Mutations in a minibinder against a Stenotrophomonas addiction module antidote protein

The starting design is a 90-residue minibinder that lays its strands and loops against an addiction module antidote protein from Stenotrophomonas. All structures and binding outcomes here are computed predictions, untested by experiment.

Target sequence: MSKLKTIPFDPADYLADDVAIATYLSEALAAGDAGHFQEALGTVARARGMGGVAEVSGLGRESLYKALRPGAHPRFDTVQRVLSALGVHLIVQAGKA

Starting binder sequence: MSLIEEAKKILREEVEKAEKKYGKKPYVFLIYNFPDKYPLKLKIFKTIDEALKYAKKVLEKVEKEGLKVEEIGIGLSVPGKEPYAFLKIQ

Here is the predicted structure of the unmutated complex.
Amino acid sequence: MSKLKTIPFDPADYLADDVAIATYLSEALAAGDAGHFQEALGTVARARGMGGVAEVSGLGRESLYKALRPGAHPRFDTVQRVLSALGVHLIVQAGKA
Amino acid sequence: MSLIEEAKKILREEVEKAEKKYGKKPYVFLIYNFPDKYPLKLKIFKTIDEALKYAKKVLEKVEKEGLKVEEIGIGLSVPGKEPYAFLKIQ
Repeated sequence: MSKLKTIPFDPADYLADDVAIATYLSEALAAGDAGHFQEALGTVARARGMGGVAEVSGLGRESLYKALRPGAHPRFDTVQRVLSALGVHLIVQAGKA
Repeated sequence: MSLIEEAKKILREEVEKAEKKYGKKPYVFLIYNFPDKYPLKLKIFKTIDEALKYAKKVLEKVEKEGLKVEEIGIGLSVPGKEPYAFLKIQ
């Protein structure tokens, strides 16, 4: 029998392309509360590069780090600016019956 | 002990360590890659049990279809405390 061992894992390492990013954010939004989505957004921003996200979003680096730290509650307009900087947008769909 | 049961034990221990140390349950990821057929896939689950049930279905499909698996594993993430733990199961 082989002996199983864990190795280090960072989900940011698996977010190399836009499809992976959109899928990850969509699953986080669908699966969880707002805190889960905010934390997933932070992970995606780390994967893309915080400096670049800050520049494109028009947020200062300090403001971006504050918004994306675990446990933060950024304003929705801040969330929208980050999403735009990441090249994604939210779509609202009606629930199914 | 089966490979899946051994994996479950190890992953539960890692979840317990994370809860004790950081006060939160890690997010559970399934990572799988079939290099000649599908791009790398990433799925999120709330529990290890759900992730392993899905992984078992993936492994059964691989065997049934004769697919070659490069990687399948379970990743645990605690936001802000990366990297954490990944268990390769195939």

The binder's fourth strand and the preceding loop follow the target's N-terminal segment, with backbone hydrogen bonds from binder Y84 to target F9 and from binder F86 to target I7. The binder's first helix covers target L4. Binder F29, I31, L40, L42 and I44 meet a surface formed by target F9, P11, Y14, Y24 and H36. Binder K24 and Y27 make polar contacts with target E39, and binder E82 forms a salt bridge with target R46.

Each variant is compared with the parent sequence, the best design up to that point. Mutated positions always belong to the binder.

1. S to A at position 2, with Y to Q at position 84, is predicted to weaken binding. Binder S2 has no lasting target contact, while Y84 bonds to target F9 through its backbone. Glutamine could make the same bond, so these contacts do not explain the loss, and the variant cannot be placed reliably on the target.

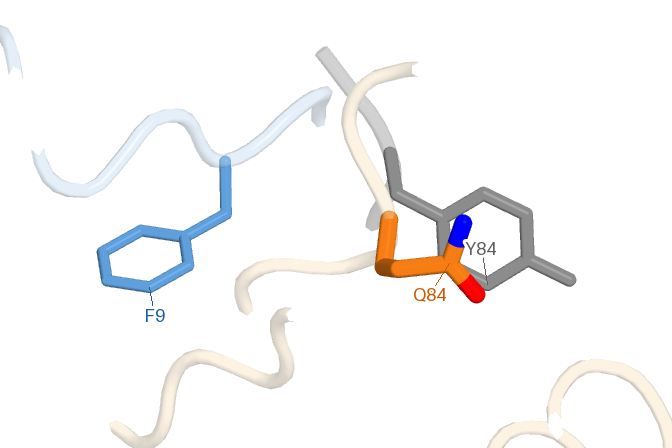
Y to Q at position 84 beside target F9, with the old side chain in gray, the new one in orange and the target in blue. Only one of the repeated predictions is pictured each time, with dashes for its possible hydrogen bonds; a bond that most other predictions lack is treated as absent in the text.

2. The variant with E to M at position 6 and L to Y at position 76 is predicted to bind worse. In the parent, E6 rests against target L4 and L76 only grazes target F9. Tyrosine may be too bulky for this site on the third strand, but the variant's placement is uncertain and either mutation could be responsible.

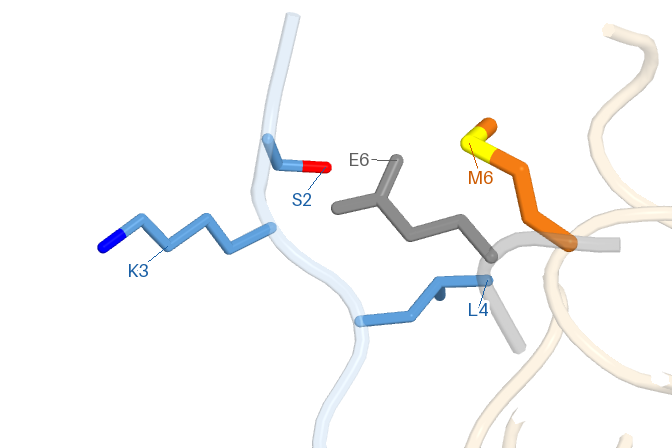
E to M at position 6, with target S2, K3 and L4.

3. I to V at position 10 and E to R at position 82 are together predicted to diminish binding. The shorter valine only brushes target L4 and T6. Arginine removes a like-charge pairing with target D10, but gives up the salt bridge to target R46 and finds no steady partner. Binder S77 also loses target F9 and P11. Small gains elsewhere apparently fail to compensate.

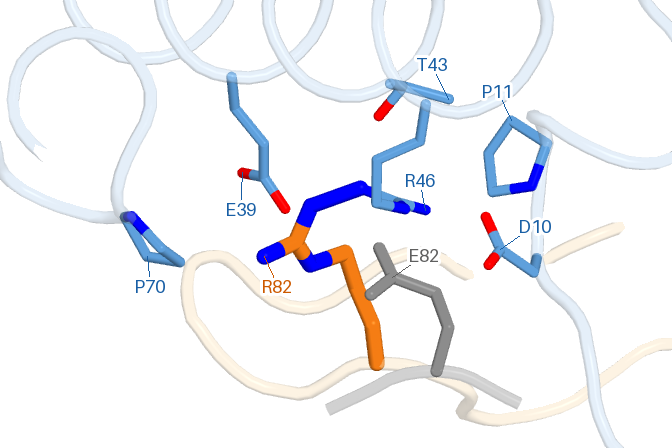
E to R at position 82, with target residues including D10 and R46.

4. With K to A at position 24 and I to P at position 31, the design is predicted to bind worse. Alanine cannot reproduce the lysine's salt bridge to target E39. Binder I31 lies against target F9 and Y14, and proline, lacking an amide hydrogen, may distort the first strand there. No dependable model of the variant complex is available to check either idea.

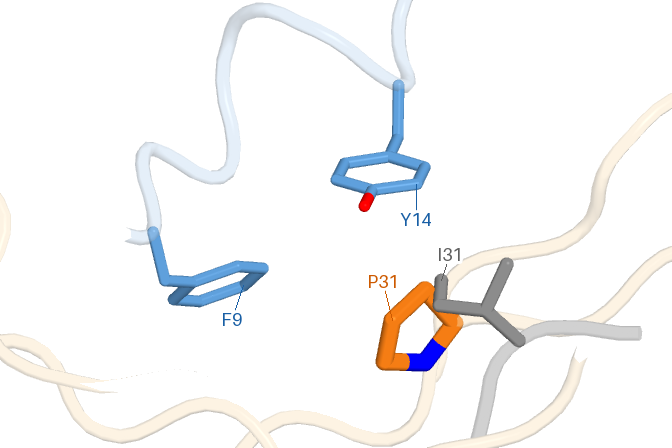
I to P at position 31, with target F9 and Y14.

5. I to Q at position 31, combined with E to K at position 82, is predicted to weaken binding greatly. The bound arrangement is unresolved, but the parent suggests possible costs: a polar amide replaces the hydrocarbon against target F9 and Y14, and a positive charge replaces the partner of target R46.

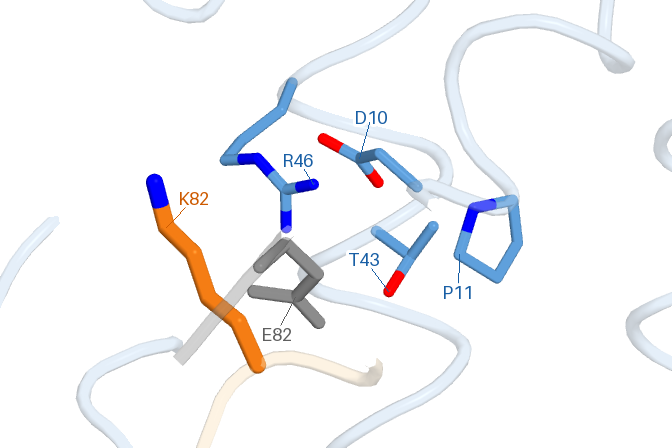
E to K at position 82, with target D10, P11, T43 and R46.

6. S to F at position 2, with F to L at position 86, is predicted to strengthen binding. Position 2 has no steady target contact in either form. Leucine at 86 keeps the backbone bond to target I7 and the packing against target I7 and F9. Binder L42 now also reaches target P11 and L15, and binder I44 rests against target E27. The smaller leucine may let the strands settle closer, although its effect is not isolated. This variant becomes the parent sequence.

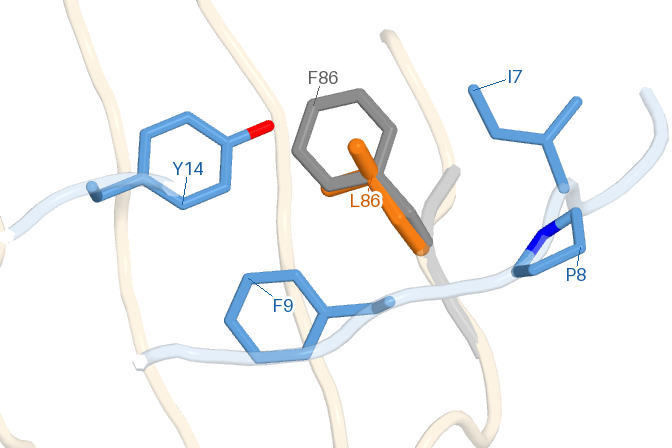
F to L at position 86, with target I7, P8, F9 and Y14.

7. The variant with G to S at position 75 and P to N at position 79 is predicted to bind far worse. In the parent, G75 just reaches target F9, while P79 sits against target E39 and P70. Serine might crowd the phenylalanine, and losing proline might loosen the loop, but the variant has no trustworthy placement.

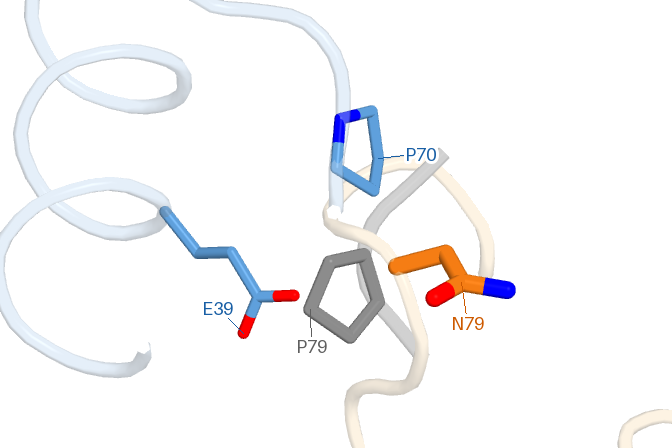
P to N at position 79, overlaid on the parent's pose, with target E39 and P70.

8. L to F at position 42 and Y to W at position 84 are predicted to diminish binding sharply. Binder L42 fits among target P11, Y14, L15 and Y24, and binder Y84 pairs with the backbone of target F9. Both replacements add bulk, so crowding is plausible, though the resulting complex is too uncertain to show it.

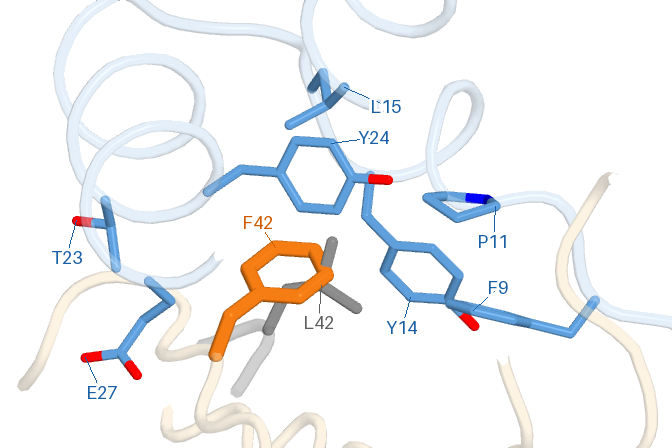
L to F at position 42, with target residues including P11, Y14, L15 and Y24.

9. L to I at position 42 and I to Y at position 44 are predicted to boost binding greatly. Isoleucine retains target P11, Y14 and Y24 but releases L15. Tyrosine keeps the backbone hydrogen bond to target E27 and the contact with target H36, while giving up packing against target Y24, E27 and A28. These reduced contacts do not explain the gain, though isoleucine's preference for strands may contribute. Both mutations join the parent sequence.

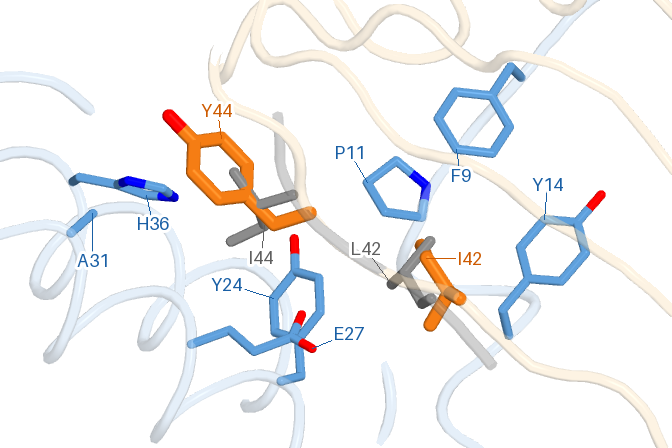
L to I at position 42 and I to Y at position 44, with target residues including Y14, Y24, E27 and H36.

10. With Y to F at position 27 and F to W at position 29, the design is predicted to bind much worse. Phenylalanine at 27 still meets target H36 and E39 but lacks the hydroxyl to hydrogen-bond with E39. Tryptophan still contacts target F9 and Y24, while binder Y44 loses its backbone bond to target E27. The missing hydroxyl, the larger ring or both may upset the fit.

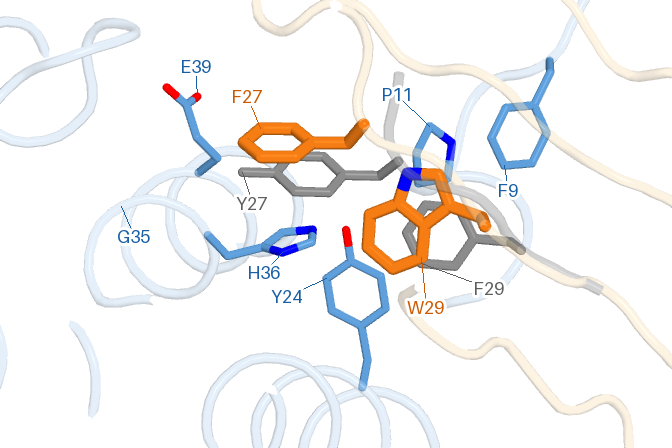
Y to F at position 27 and F to W at position 29, with target residues including F9, Y24, H36 and E39.

11. E to R at position 6, paired with P to D at position 83, is predicted to weaken binding severely. Arginine only skims target L4, where glutamate lay against it, and aspartate loses proline's contacts with target P8 and F9. The backbone bond from binder Y44 to target E27 also disappears. A looser hold on the target's N-terminal segment is a likely cause.

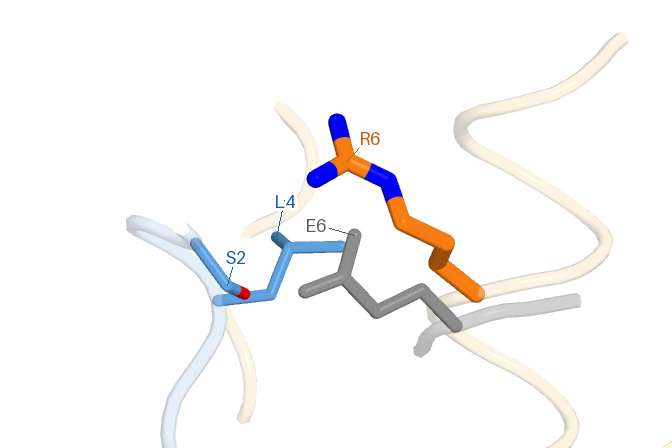
E to R at position 6, with target S2 and L4.

12. The variant with L to Q at position 76 and E to L at position 82 is predicted to bind far worse. Glutamine loses a marginal contact with target F9. Leucine at 82 stays beside target D10 without charge repulsion, but forfeits the salt bridge to target R46. Binder Y27 also switches its hydrogen bond from target E39 to D33. Every variant replacing E82 fares worse, which suggests that the bridge matters, although each carries another mutation.

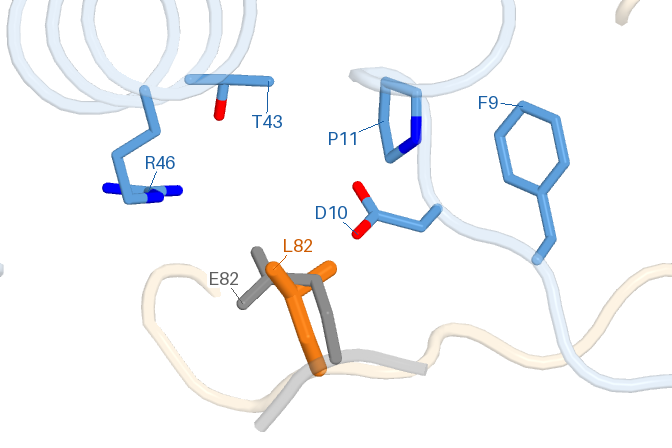
E to L at position 82, with target residues including D10 and R46.

13. G to L at position 80 and Y to M at position 84 are predicted to diminish binding greatly. Binder G80 lightly touches target P70, and the same loop presents the backbone of Y84 to target F9. Leucine may disallow a turn that glycine permits, but the variant's position on the target remains undetermined.

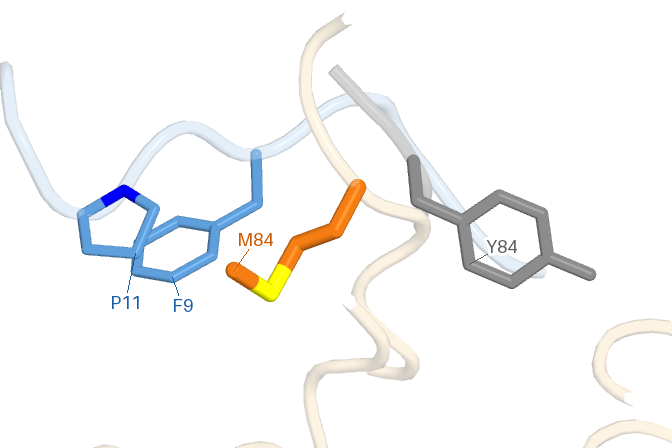
Y to M at position 84, with target F9 and P11.

14. K to P at position 41, with G to F at position 75, is predicted to weaken binding sharply. Binder K41 has no persistent target contact, so proline would more likely act by disturbing the second strand. A ring at 75 may lack room near target F9, which glycine only grazes. The modelled complex is too unreliable to separate these possibilities.

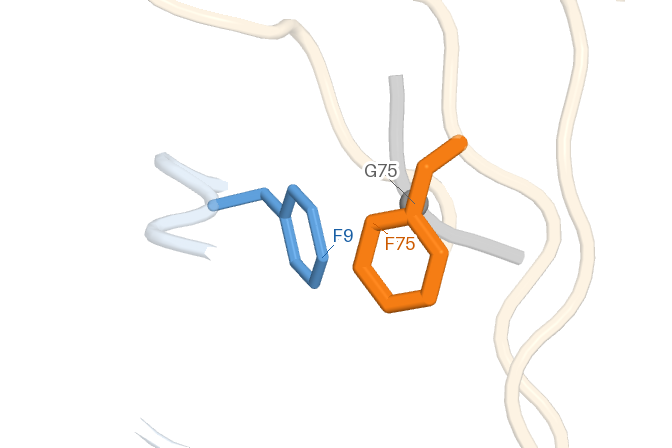
G to F at position 75, with target F9.

15. With P to V at position 83 and L to W at position 86, the design is predicted to bind much worse. Valine keeps target F9 and trades target P8 for P11, while tryptophan preserves leucine's contacts. The binder as a whole shifts, however: its F29 leaves target F9 and Y24, and its I31 leaves target Y14. The large indole may pry this patch apart, despite new contacts along the second strand.

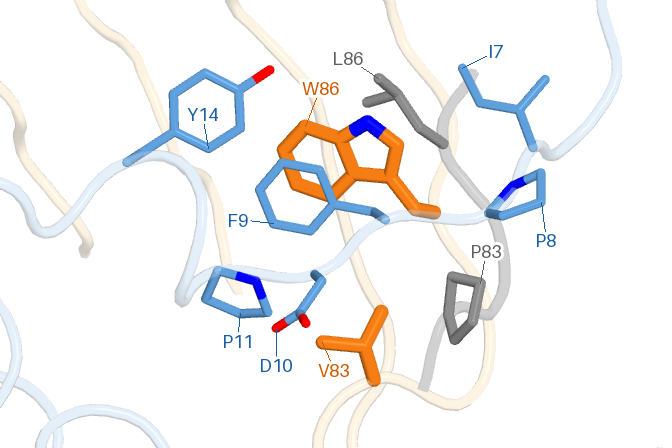
P to V at position 83 and L to W at position 86, with target I7 through P11 and Y14.

16. F to L at position 29 and P to E at position 79 are predicted to diminish binding severely. Leucine removes the aromatic ring that meets target F9 and Y24, and glutamate puts a negative charge where proline touches target E39. Poorer packing and repulsion are both plausible, though no convincing bound arrangement emerges.

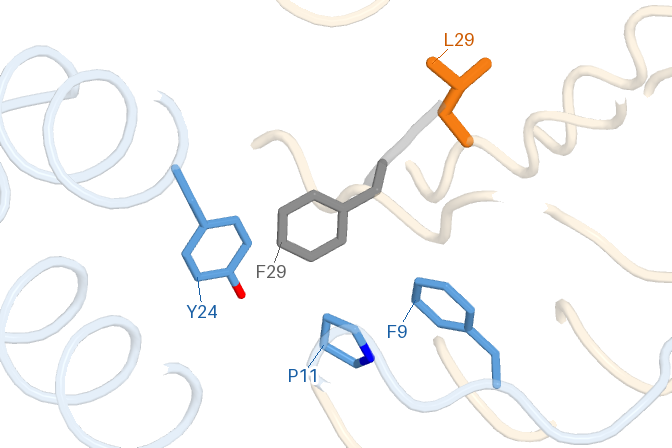
F to L at position 29, overlaid on the parent's pose, with target F9, P11 and Y24.

17. The variant with Y to N at position 27 and P to M at position 79 is predicted to bind far worse. Asparagine still hydrogen-bonds to target E39 but loses the ring's packing against target H36 and E39. Methionine keeps target P70 but not E39, and binder Y44 loses its backbone bond to target E27. Alongside variant 10, this suggests that position 27 benefits from both ring and hydroxyl.

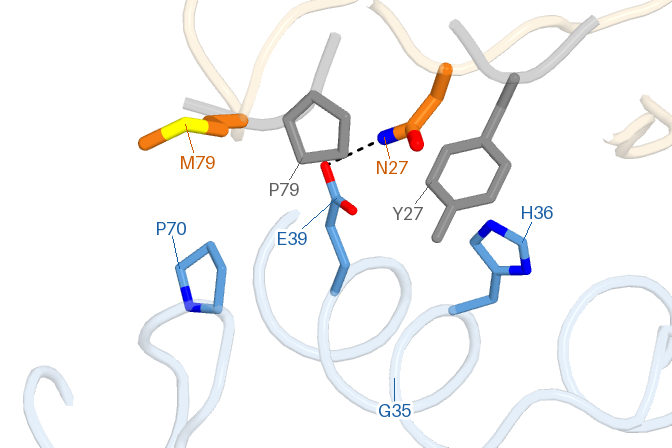
Y to N at position 27 and P to M at position 79, with target G35, H36, E39 and P70.

The best design is variant 9, which carries S to F at position 2, L to I at position 42, I to Y at position 44 and F to L at position 86. It is predicted to bind far better than the starting design, and its interface is modelled with confidence.

Final binder sequence: MFLIEEAKKILREEVEKAEKKYGKKPYVFLIYNFPDKYPLKIKYFKTIDEALKYAKKVLEKVEKEGLKVEEIGIGLSVPGKEPYALLKIQ

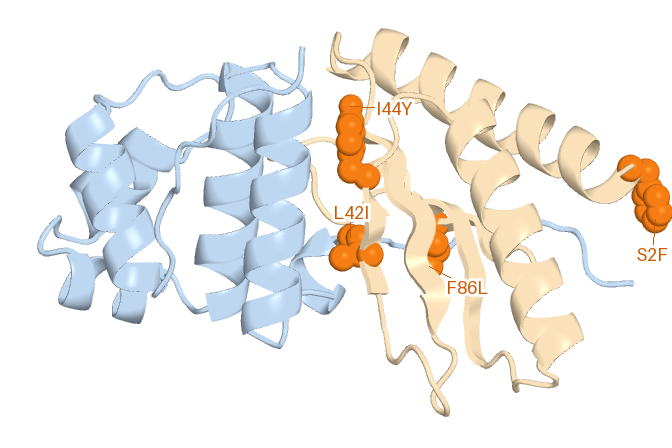
The final complex, with the target in pale blue, the binder in pale orange and side chains that differ from the start as orange spheres.

For this target, the predictions favor a binder that pairs its backbone with target I7 and F9 through positions 84 and 86, and covers target F9, P11, Y14 and Y24 with well-fitted nonpolar side chains. The preferred set is phenylalanine at 29, isoleucine at 31 and 42, and leucine at 86. Around that patch, they favor tyrosine at 44 against target H36, tyrosine at 27 for target H36 and E39, and glutamate at 82 for target R46.

The predictions disfavor extra bulk at binder positions 29, 42, 75 and 86, proline introduced into strands, a positive or nonpolar residue at 82, and replacement of P79, G80, P83 or Y84 in the binder's contact loop. Because all mutations come in pairs, each preference at a single position remains an inference.